# Side-chain replacements in a minibinder against sulfide:quinone oxidoreductase

An alanine on a helix of sulfide:quinone oxidoreductase from Pseudomonadota offers only a methyl group, yet several large binder side chains gather around it. Nearby target loops present charged residues and exposed backbone. The binder has 65 residues and meets this site with two helices. All structures here are computed, and every verdict on binding comes from a prediction about the interface, with nothing measured.

Target sequence: MPPKPLSQSVAVHAQLSEEDVAAAARQGYRSVVSNRPDGEEEGQPSAAQIEQASQRHGLTFAHVPVISGQITDDDVEKFASTLKGLPEPVLCFCRTGTRSASLWVLAKSDEHPVGHLLERARAAGYDLEALRPRMEARAAD

Starting binder: SRKARQRREIDRFFEENYLLLLAQLQAAKQQPDGAQRRANVAQTKDQIQIMLSAYRVDLEKLARQ

Predicted structure:
């Protein structure tokens, strides 16, 4: 399944295989971010395995794990800071891409209109309207 | 009271979101068996988890006021 762009700089994806990392490199991605904690499912590739695959293909790798349904403001800040330091375009993943898309709309809320960010997420296939109040609170800070 | 009104507004917002996501989940379950159906079901369940967590956060914030 192809990556789902949120912007020119960031796309999201479900759990990557090593083959998916190779494909991402061929598609011009420069960085991979895992938002998935190790050990969530039996047979899940570890972050270390994806890091090694990324390095073999010349991609920079970062691990910013977040627990589904427990995305803290500290998690959002770590994700935003990590993105600033990575060569673009960046491919972020978790189990289904939902946590990665959630981090992105939260991280960008102080830079872009909330409605626009939610439209970008919806175009990528993610209905994140439930995050609107939190995004608006972040934009007001 | 103001808290009672805010509670009703929070409840209504998340009930509407929940009902939409449940309809999406049911629609996804009606798709033909295969990798795409499984991916759509899993993704919608993850979106429901995001919604339920957001609801809990808003209720906790209201309780602290």
């Amino acid at each position: 399944m192809p990556p789902k762009p949120l912007s020119q700089s960031v796309a999201v994806h479900a759990q990557l295989s090593e083959e998916d990392v190779a494909a991402a490199a061929r598609q011009g991605y420069r960085s991979v971010v895992s938002n998935r904690p190790d050990g969530e499912e039996e047979g899940q590739p570890s972050a270390a395995q994806i890091e090694q695959a990324s390095q073999r293909h010349g991609l920079t790798f970062a691990h910013v794990p977040v627990i589904s349904g427990q995305i803290t403001d500290d998690d959002v800040e770590k994700f935003a800071s990590t993105l600033k330091g990575l060569p673009e375009p960046v491919l972020c993943f978790c189990r289904t891409g939902t946590r990665s898309a959630s981090l992105w709309v939260l991280a960008k809320s102080d830079e872009h209109p909330v409605g626009h960010l939610l439209e970008r997420a919806r175009a990528a296939g993610y209905d994140l309207e439930a995050l609107r109040p939190r995004m608006e609170a972040r934009a007001a800070d | 009271s103001r808290k009672a009104r805010q509670r009703r507004e929070i409840d209504r917002f998340f009930e509407e979101n929940y009902l939409l996501l449940l309809a999406q989940l049911q629609a996804a379950k009606q798709q033909p068996d295969g990798a795409q159906r499984r991916a759509n079901v899993a993704q919608t369940k993850d979106q429901i988890q995001i919604m339920l967590s957001a609801y809990r956060v808003d209720l906790e914030k209201l309780a602290r006021q």

Each mutant is compared with the baseline, the best design so far, which is initially the starting binder.

## F14V

F14V is predicted to be severely damaging. Phe14, on the binder's first helix, rests against that alanine, target Ala130. With valine, the binder has no reliable modelled placement, so the contacts cannot explain the loss.

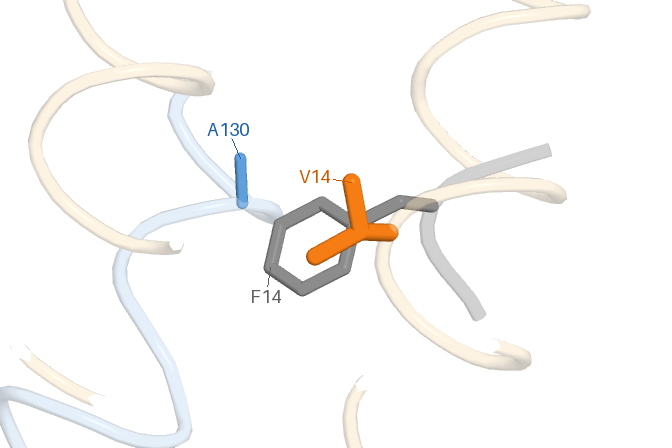
F14V beside target Ala130, with the old side chain gray, the new one orange and the target blue. These views use one predicted model apiece and draw its polar contacts as dashes; a bond that most other predictions lack is treated as absent in the text.

## A54V

Predicted affinity is much lower with A54V. Ala54, on the binder's second helix, only grazes target Ala130, and the mutant cannot be placed with confidence. A branched side chain may need more room than this position offers.

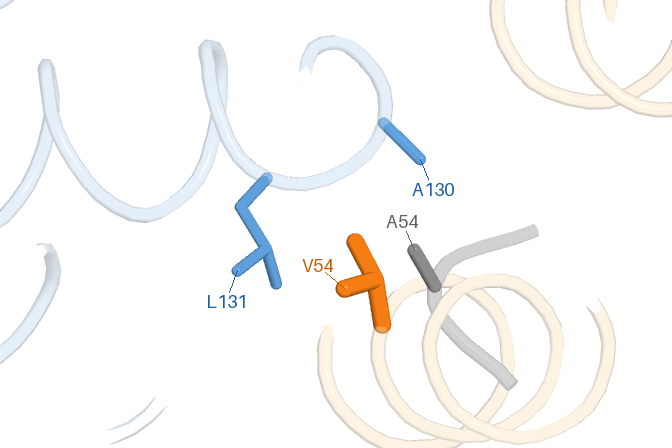
A54V with target Ala130 and Leu131.

## Q43N

The replacement Q43N sharply lowers predicted affinity. From the second helix, binder Gln43 hydrogen-bonds to target Lys4 and the Gly125 backbone while lying against Thr96 and Tyr126. Asparagine yields no dependable complex. It keeps the amide but is one carbon shorter, so reach probably matters.

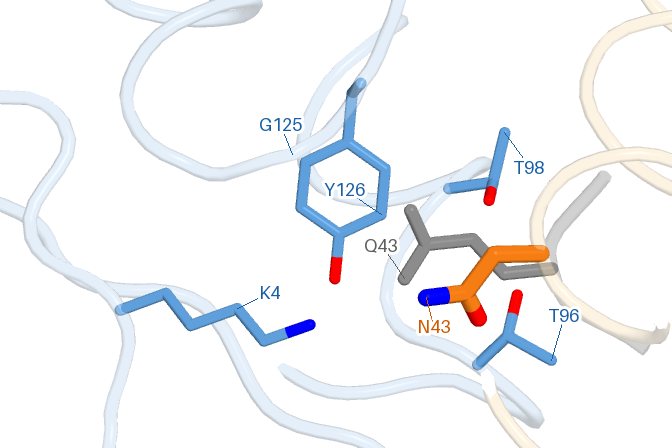
Q43N among target Lys4, Thr96, Thr98, Gly125 and Tyr126.

## A39I

A39I is predicted to be damaging. Both alanine and isoleucine at this second-helix position touch target Met1. The extra bulk finds no new partner, and the contacts do not show why it costs anything.

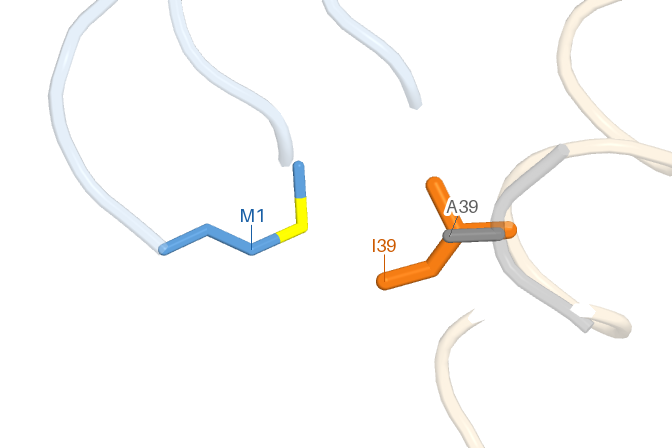
A39I next to target Met1.

## I50L

With I50L, predicted affinity falls steeply. Ile50, on the binder's second helix, makes a hydrophobic contact with target Leu131, whereas the leucine mutant has no trustworthy pose. Since the two side chains are isomers, the position of the branch seems to matter to the fit.

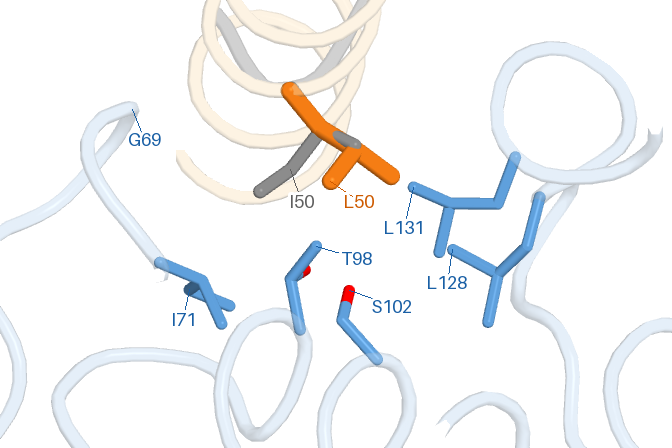
I50L with nearby target residues, including Ile71, Thr98, Leu128 and Leu131.

## Q24Y

Q24Y is predicted to be tolerated, with no clear gain. Gln24 on the binder's first helix only brushes target Asp127. Tyrosine lies against that aspartate and hydrogen-bonds to it, but binder Gln47 loses its packing there. One contact may simply offset the other, and the baseline keeps glutamine.

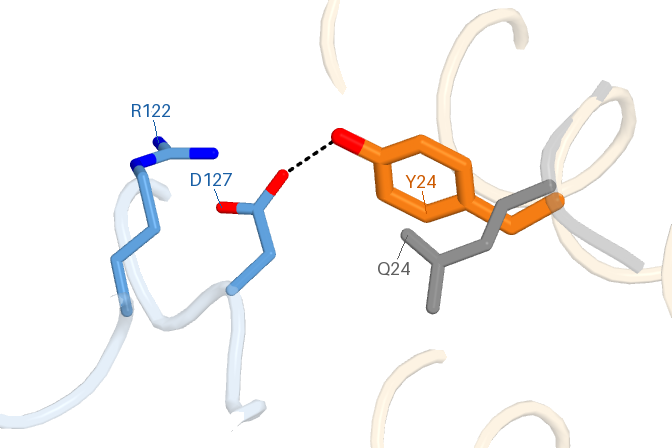
Q24Y near target Arg122 and Asp127.

## N17I

Predicted affinity is essentially unchanged by N17I. On the first helix, isoleucine turns the marginal contact of binder Asn17 with target Glu129 and Ala130 into real packing. Binder Ala54 also settles against Ala130, while binder Phe13 loses it. The packing appears to be redistributed without benefit, and the replacement is not kept.

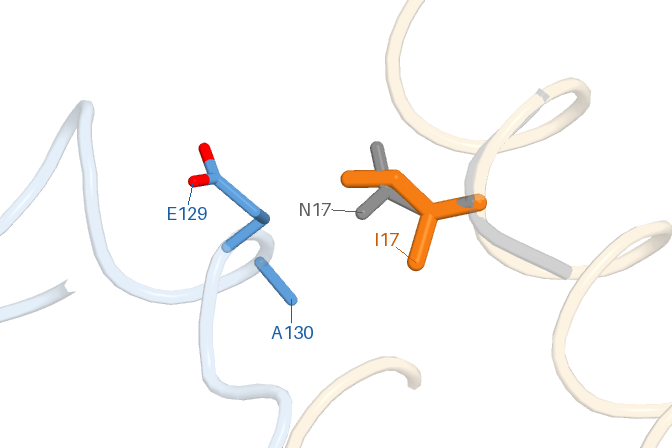
N17I beside target Glu129 and Ala130.

## Q47Y

The Q47Y mutant has far lower predicted affinity. Binder Gln47, on the second helix, lies along target Tyr126 and Asp127 and hydrogen-bonds to the Asp127 backbone. Tyrosine leaves the binding mode uncertain, plausibly because a rigid ring cannot put a polar group where the amide sits.

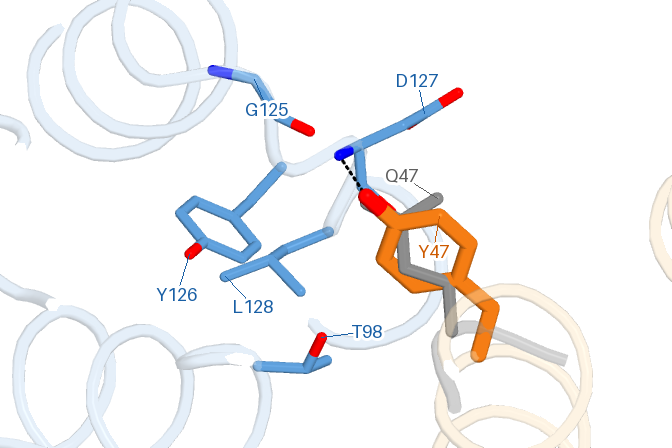
Q47Y with target Thr98 and the loop from Gly125 to Leu128.

## F14W

F14W is predicted to do heavy damage. The contact of binder Phe14 with target Ala130 gives way to a complex that cannot be modelled reliably. In the starting binder, neither a larger aromatic residue nor the smaller valine stands in for phenylalanine.

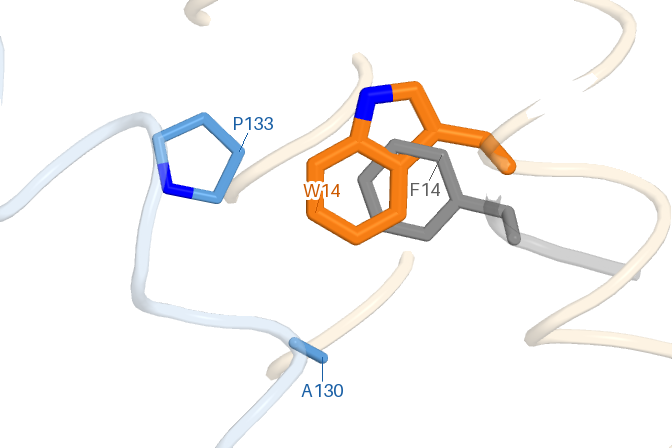
F14W near target Ala130 and Pro133.

## S53G

S53G is predicted to be strongly advantageous. Binder Ser53, on the second helix, touches target Gly69 and hydrogen-bonds to its backbone. Glycine gives up the bond and most of the contact, while binder Val57 gains packing against target Arg134. Removing the side chain may let the helix sit better beside this loop, outweighing glycine's usual cost to helix stability. This mutant becomes the baseline.

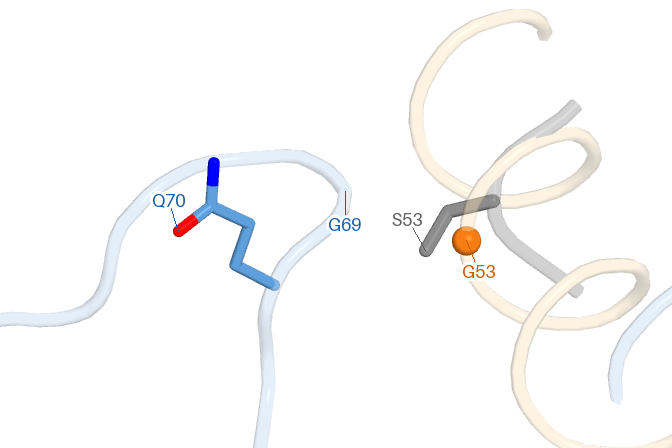
S53G beside target Gly69 and Gln70.

## A54Y

Against the new baseline, A54Y has much lower predicted affinity. Binder Ala54 only skims target Ala130 and Leu131, while tyrosine presses on Leu131 and Arg134 and hydrogen-bonds to the Ile71 backbone. Binder Asp58 also gains a salt bridge to Arg134.

However, binder Ile50 shifts from target Leu131 to Thr98 and Arg99, and binder Phe14 and Val57 lose their packing. Together with A54V, this suggests that bulk here disturbs the seating of the whole helix.

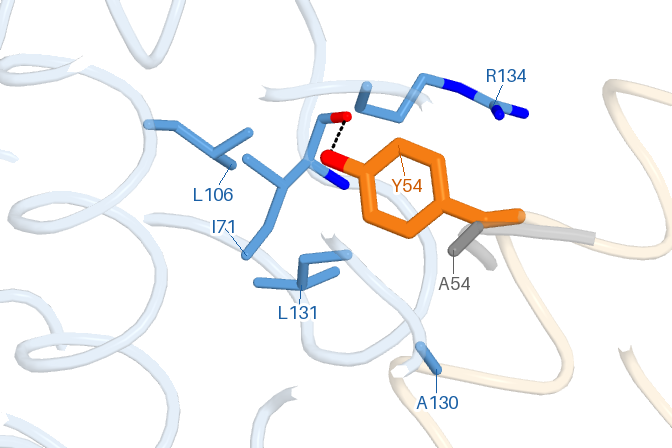
A54Y among target Ile71, Leu106, Ala130, Leu131 and Arg134.

## F14M

The replacement F14M is predicted to be tolerated. Methionine loses the ring's contact with target Ala130 and finds no lasting partner, but binder Ala54 now meets Ala130 and binder Asp58 meets target Pro133. These gains may compensate. The baseline retains Phe14.

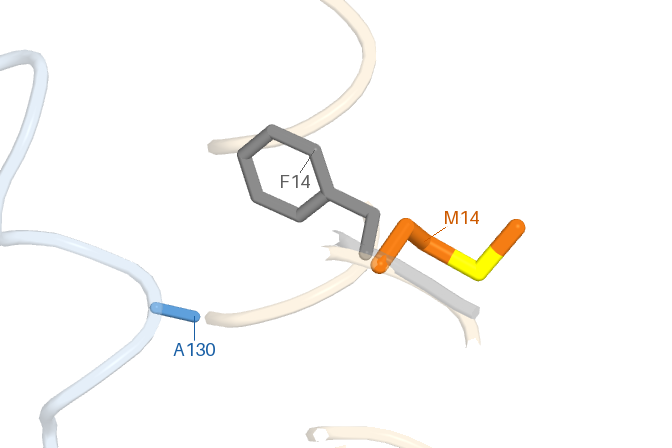
F14M with target Ala130.

## F13D

A large drop in predicted affinity follows F13D. Phe13, on the binder's first helix, covers target Ala130 and Pro133, whereas aspartate makes no stable contact. Binder Phe14 and Val57 lose their packing too, although Ala54 gains some on target Ala130. A short, charged side chain is probably a poor match for this nonpolar patch.

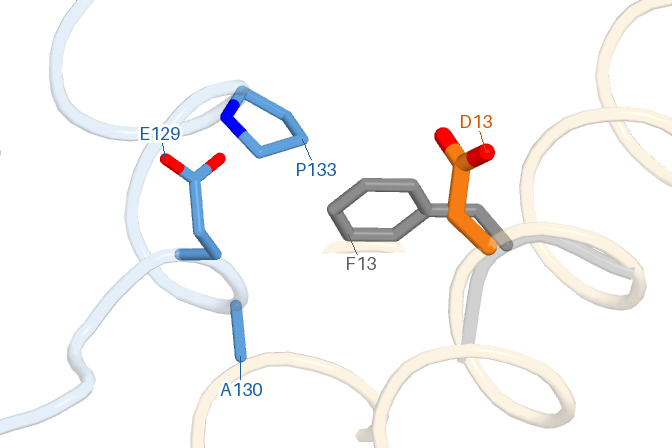
F13D near target Glu129, Ala130 and Pro133.

## G53Q

G53Q lowers predicted affinity. Where binder Gly53 hardly reaches target Gly69, glutamine lies against Gly69, Gln70 and Ile71 and hydrogen-bonds to the backbone of Gln70 and Ile71. Like serine, it makes more contact than glycine and fares worse, suggesting that clearance beside this loop is worth more than those bonds. Glycine stays.

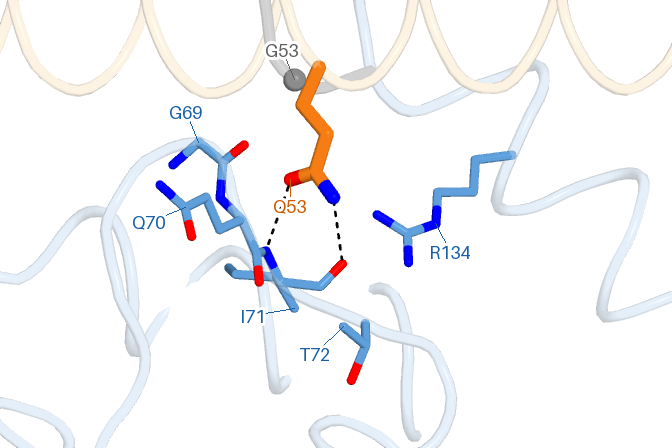
G53Q with target Gly69, Gln70, Ile71, Thr72 and Arg134.

## D46R

D46R is predicted to be highly damaging. Binder Asp46, on the second helix, forms a salt bridge with target Arg95, hydrogen-bonds to Thr96 and touches Thr98. No convincing pose emerges for the mutant. Reversing the charge probably turns attraction to Arg95 into repulsion, and it adds bulk as well.

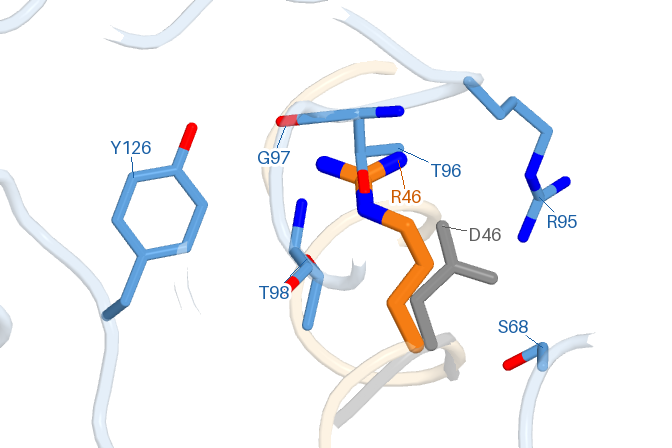
D46R laid onto the earlier design's pose, with target residues including Arg95, Thr96 and Thr98.

## Q49Y

Predicted affinity holds about level with Q49Y. Binder Gln49 sits on the second helix at the fringe of target Ser68 and Gly69. Tyrosine rests on Ser68, and binder Leu21 gains contact with target Asp127, but the added packing brings no evident benefit and the replacement is dropped.

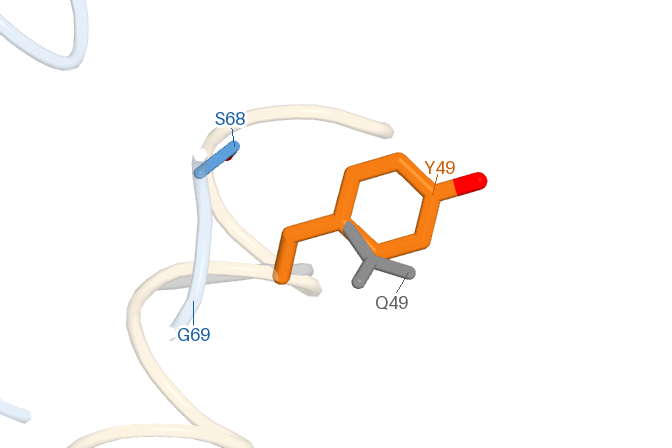
Q49Y beside target Ser68 and Gly69.

## L20R

Predicted affinity is higher with L20R. Leu20, on the binder's first helix, has no persistent target contact, while arginine reaches a salt bridge with target Asp127. Binder Leu21 also gains packing on that aspartate, and binder Asn17 gains a hydrogen bond to the target's Ala130 backbone. These interactions apparently outweigh the like charge of target Arg122 nearby. L20R joins S53G in the baseline.

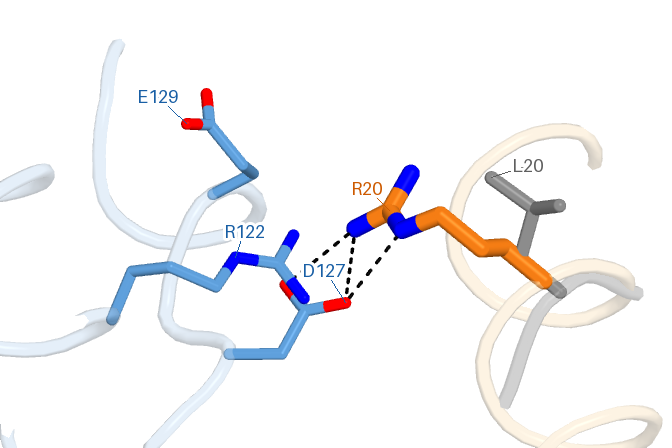
L20R among target Arg122, Asp127 and Glu129.

## F14S

F14S is predicted to be tolerated. Serine gives up the contact with target Ala130 and binder Asn17 loses its hydrogen bond, while binder Ala54 gains packing on Ala130. The replacement is not carried forward.

The ring thus looks dispensable in this baseline. Both tolerated replacements at position 14 come with Gly53 and both damaging ones with Ser53, so the background may matter, though no single replacement is tested in both.

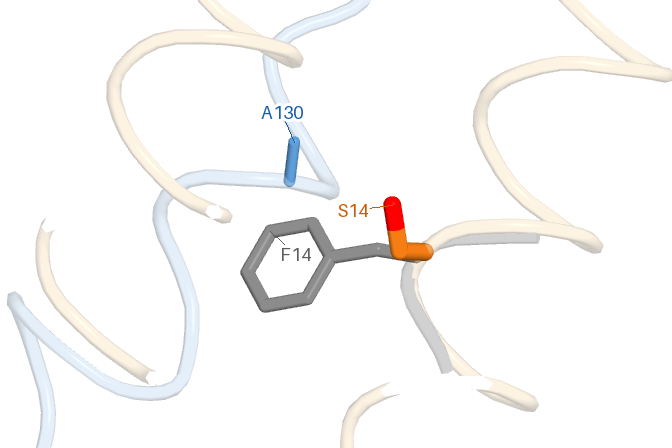
F14S next to target Ala130.

## Q49E

Q49E makes little difference to predicted affinity. Glutamate, like binder Gln49, stays at the edge of target Ser68 and Gly69 and finds no charged partner on the target. The position seems peripheral, and the baseline is unchanged.

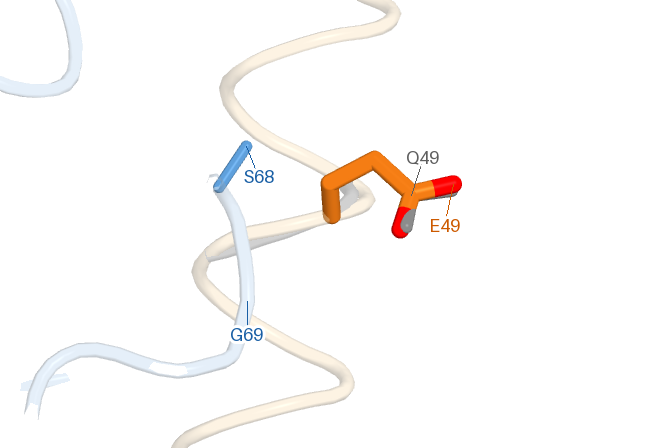
Q49E with target Ser68 and Gly69.

## The design with S53G and L20R

The best design overall carries S53G and L20R. Its interface is modelled with confidence, and its predicted affinity is much higher than that of the starting binder.

Final binder: SRKARQRREIDRFFEENYLRLLAQLQAAKQQPDGAQRRANVAQTKDQIQIMLGAYRVDLEKLARQ

In this complex, binder Arg56 hydrogen-bonds to the backbone of target Gly69, the partner of Ser53 in the starting design. Binder Gln24 hydrogen-bonds to target Asp127.

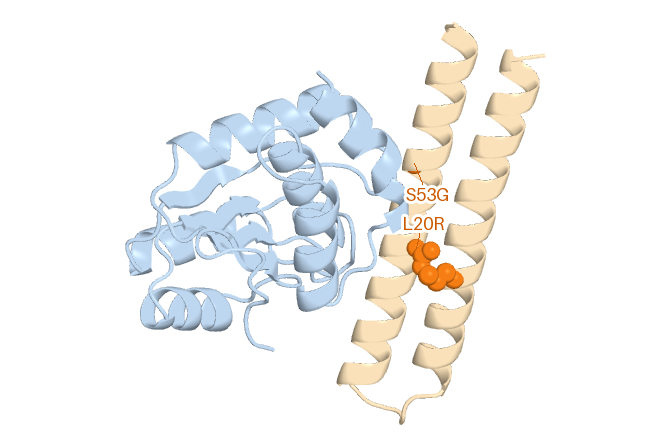
The whole final complex, with the target pale blue, the binder pale orange and the replacements L20R and S53G marked by orange spheres.

## What this target wants from a binder

The predictions favor a closely fitted second helix: glutamines at 43 and 47 to reach the target backbone at Gly125 and Asp127, aspartate at 46 to pair with target Arg95, and isoleucine at 50 against target Leu131. Further along they favor small residues, glycine at 53 and alanine at 54, with binder Val57 resting on target Arg134.

On the first helix, they favor phenylalanine at 13 over target Ala130 and Pro133, and arginine at 20 facing target Asp127. Binder positions 17, 24 and 49 accept the replacements tried. Phenylalanine is the safest choice at 14, although methionine and serine are predicted to be tolerated in designs with Gly53.

The changes to avoid are added bulk at 39, 53 or 54, a ring at 47, a positive charge at 46 and an acid at 13. Even conservative replacements at 43 and 50 carry a large predicted cost, and extra contacts alone are no sign of higher predicted affinity.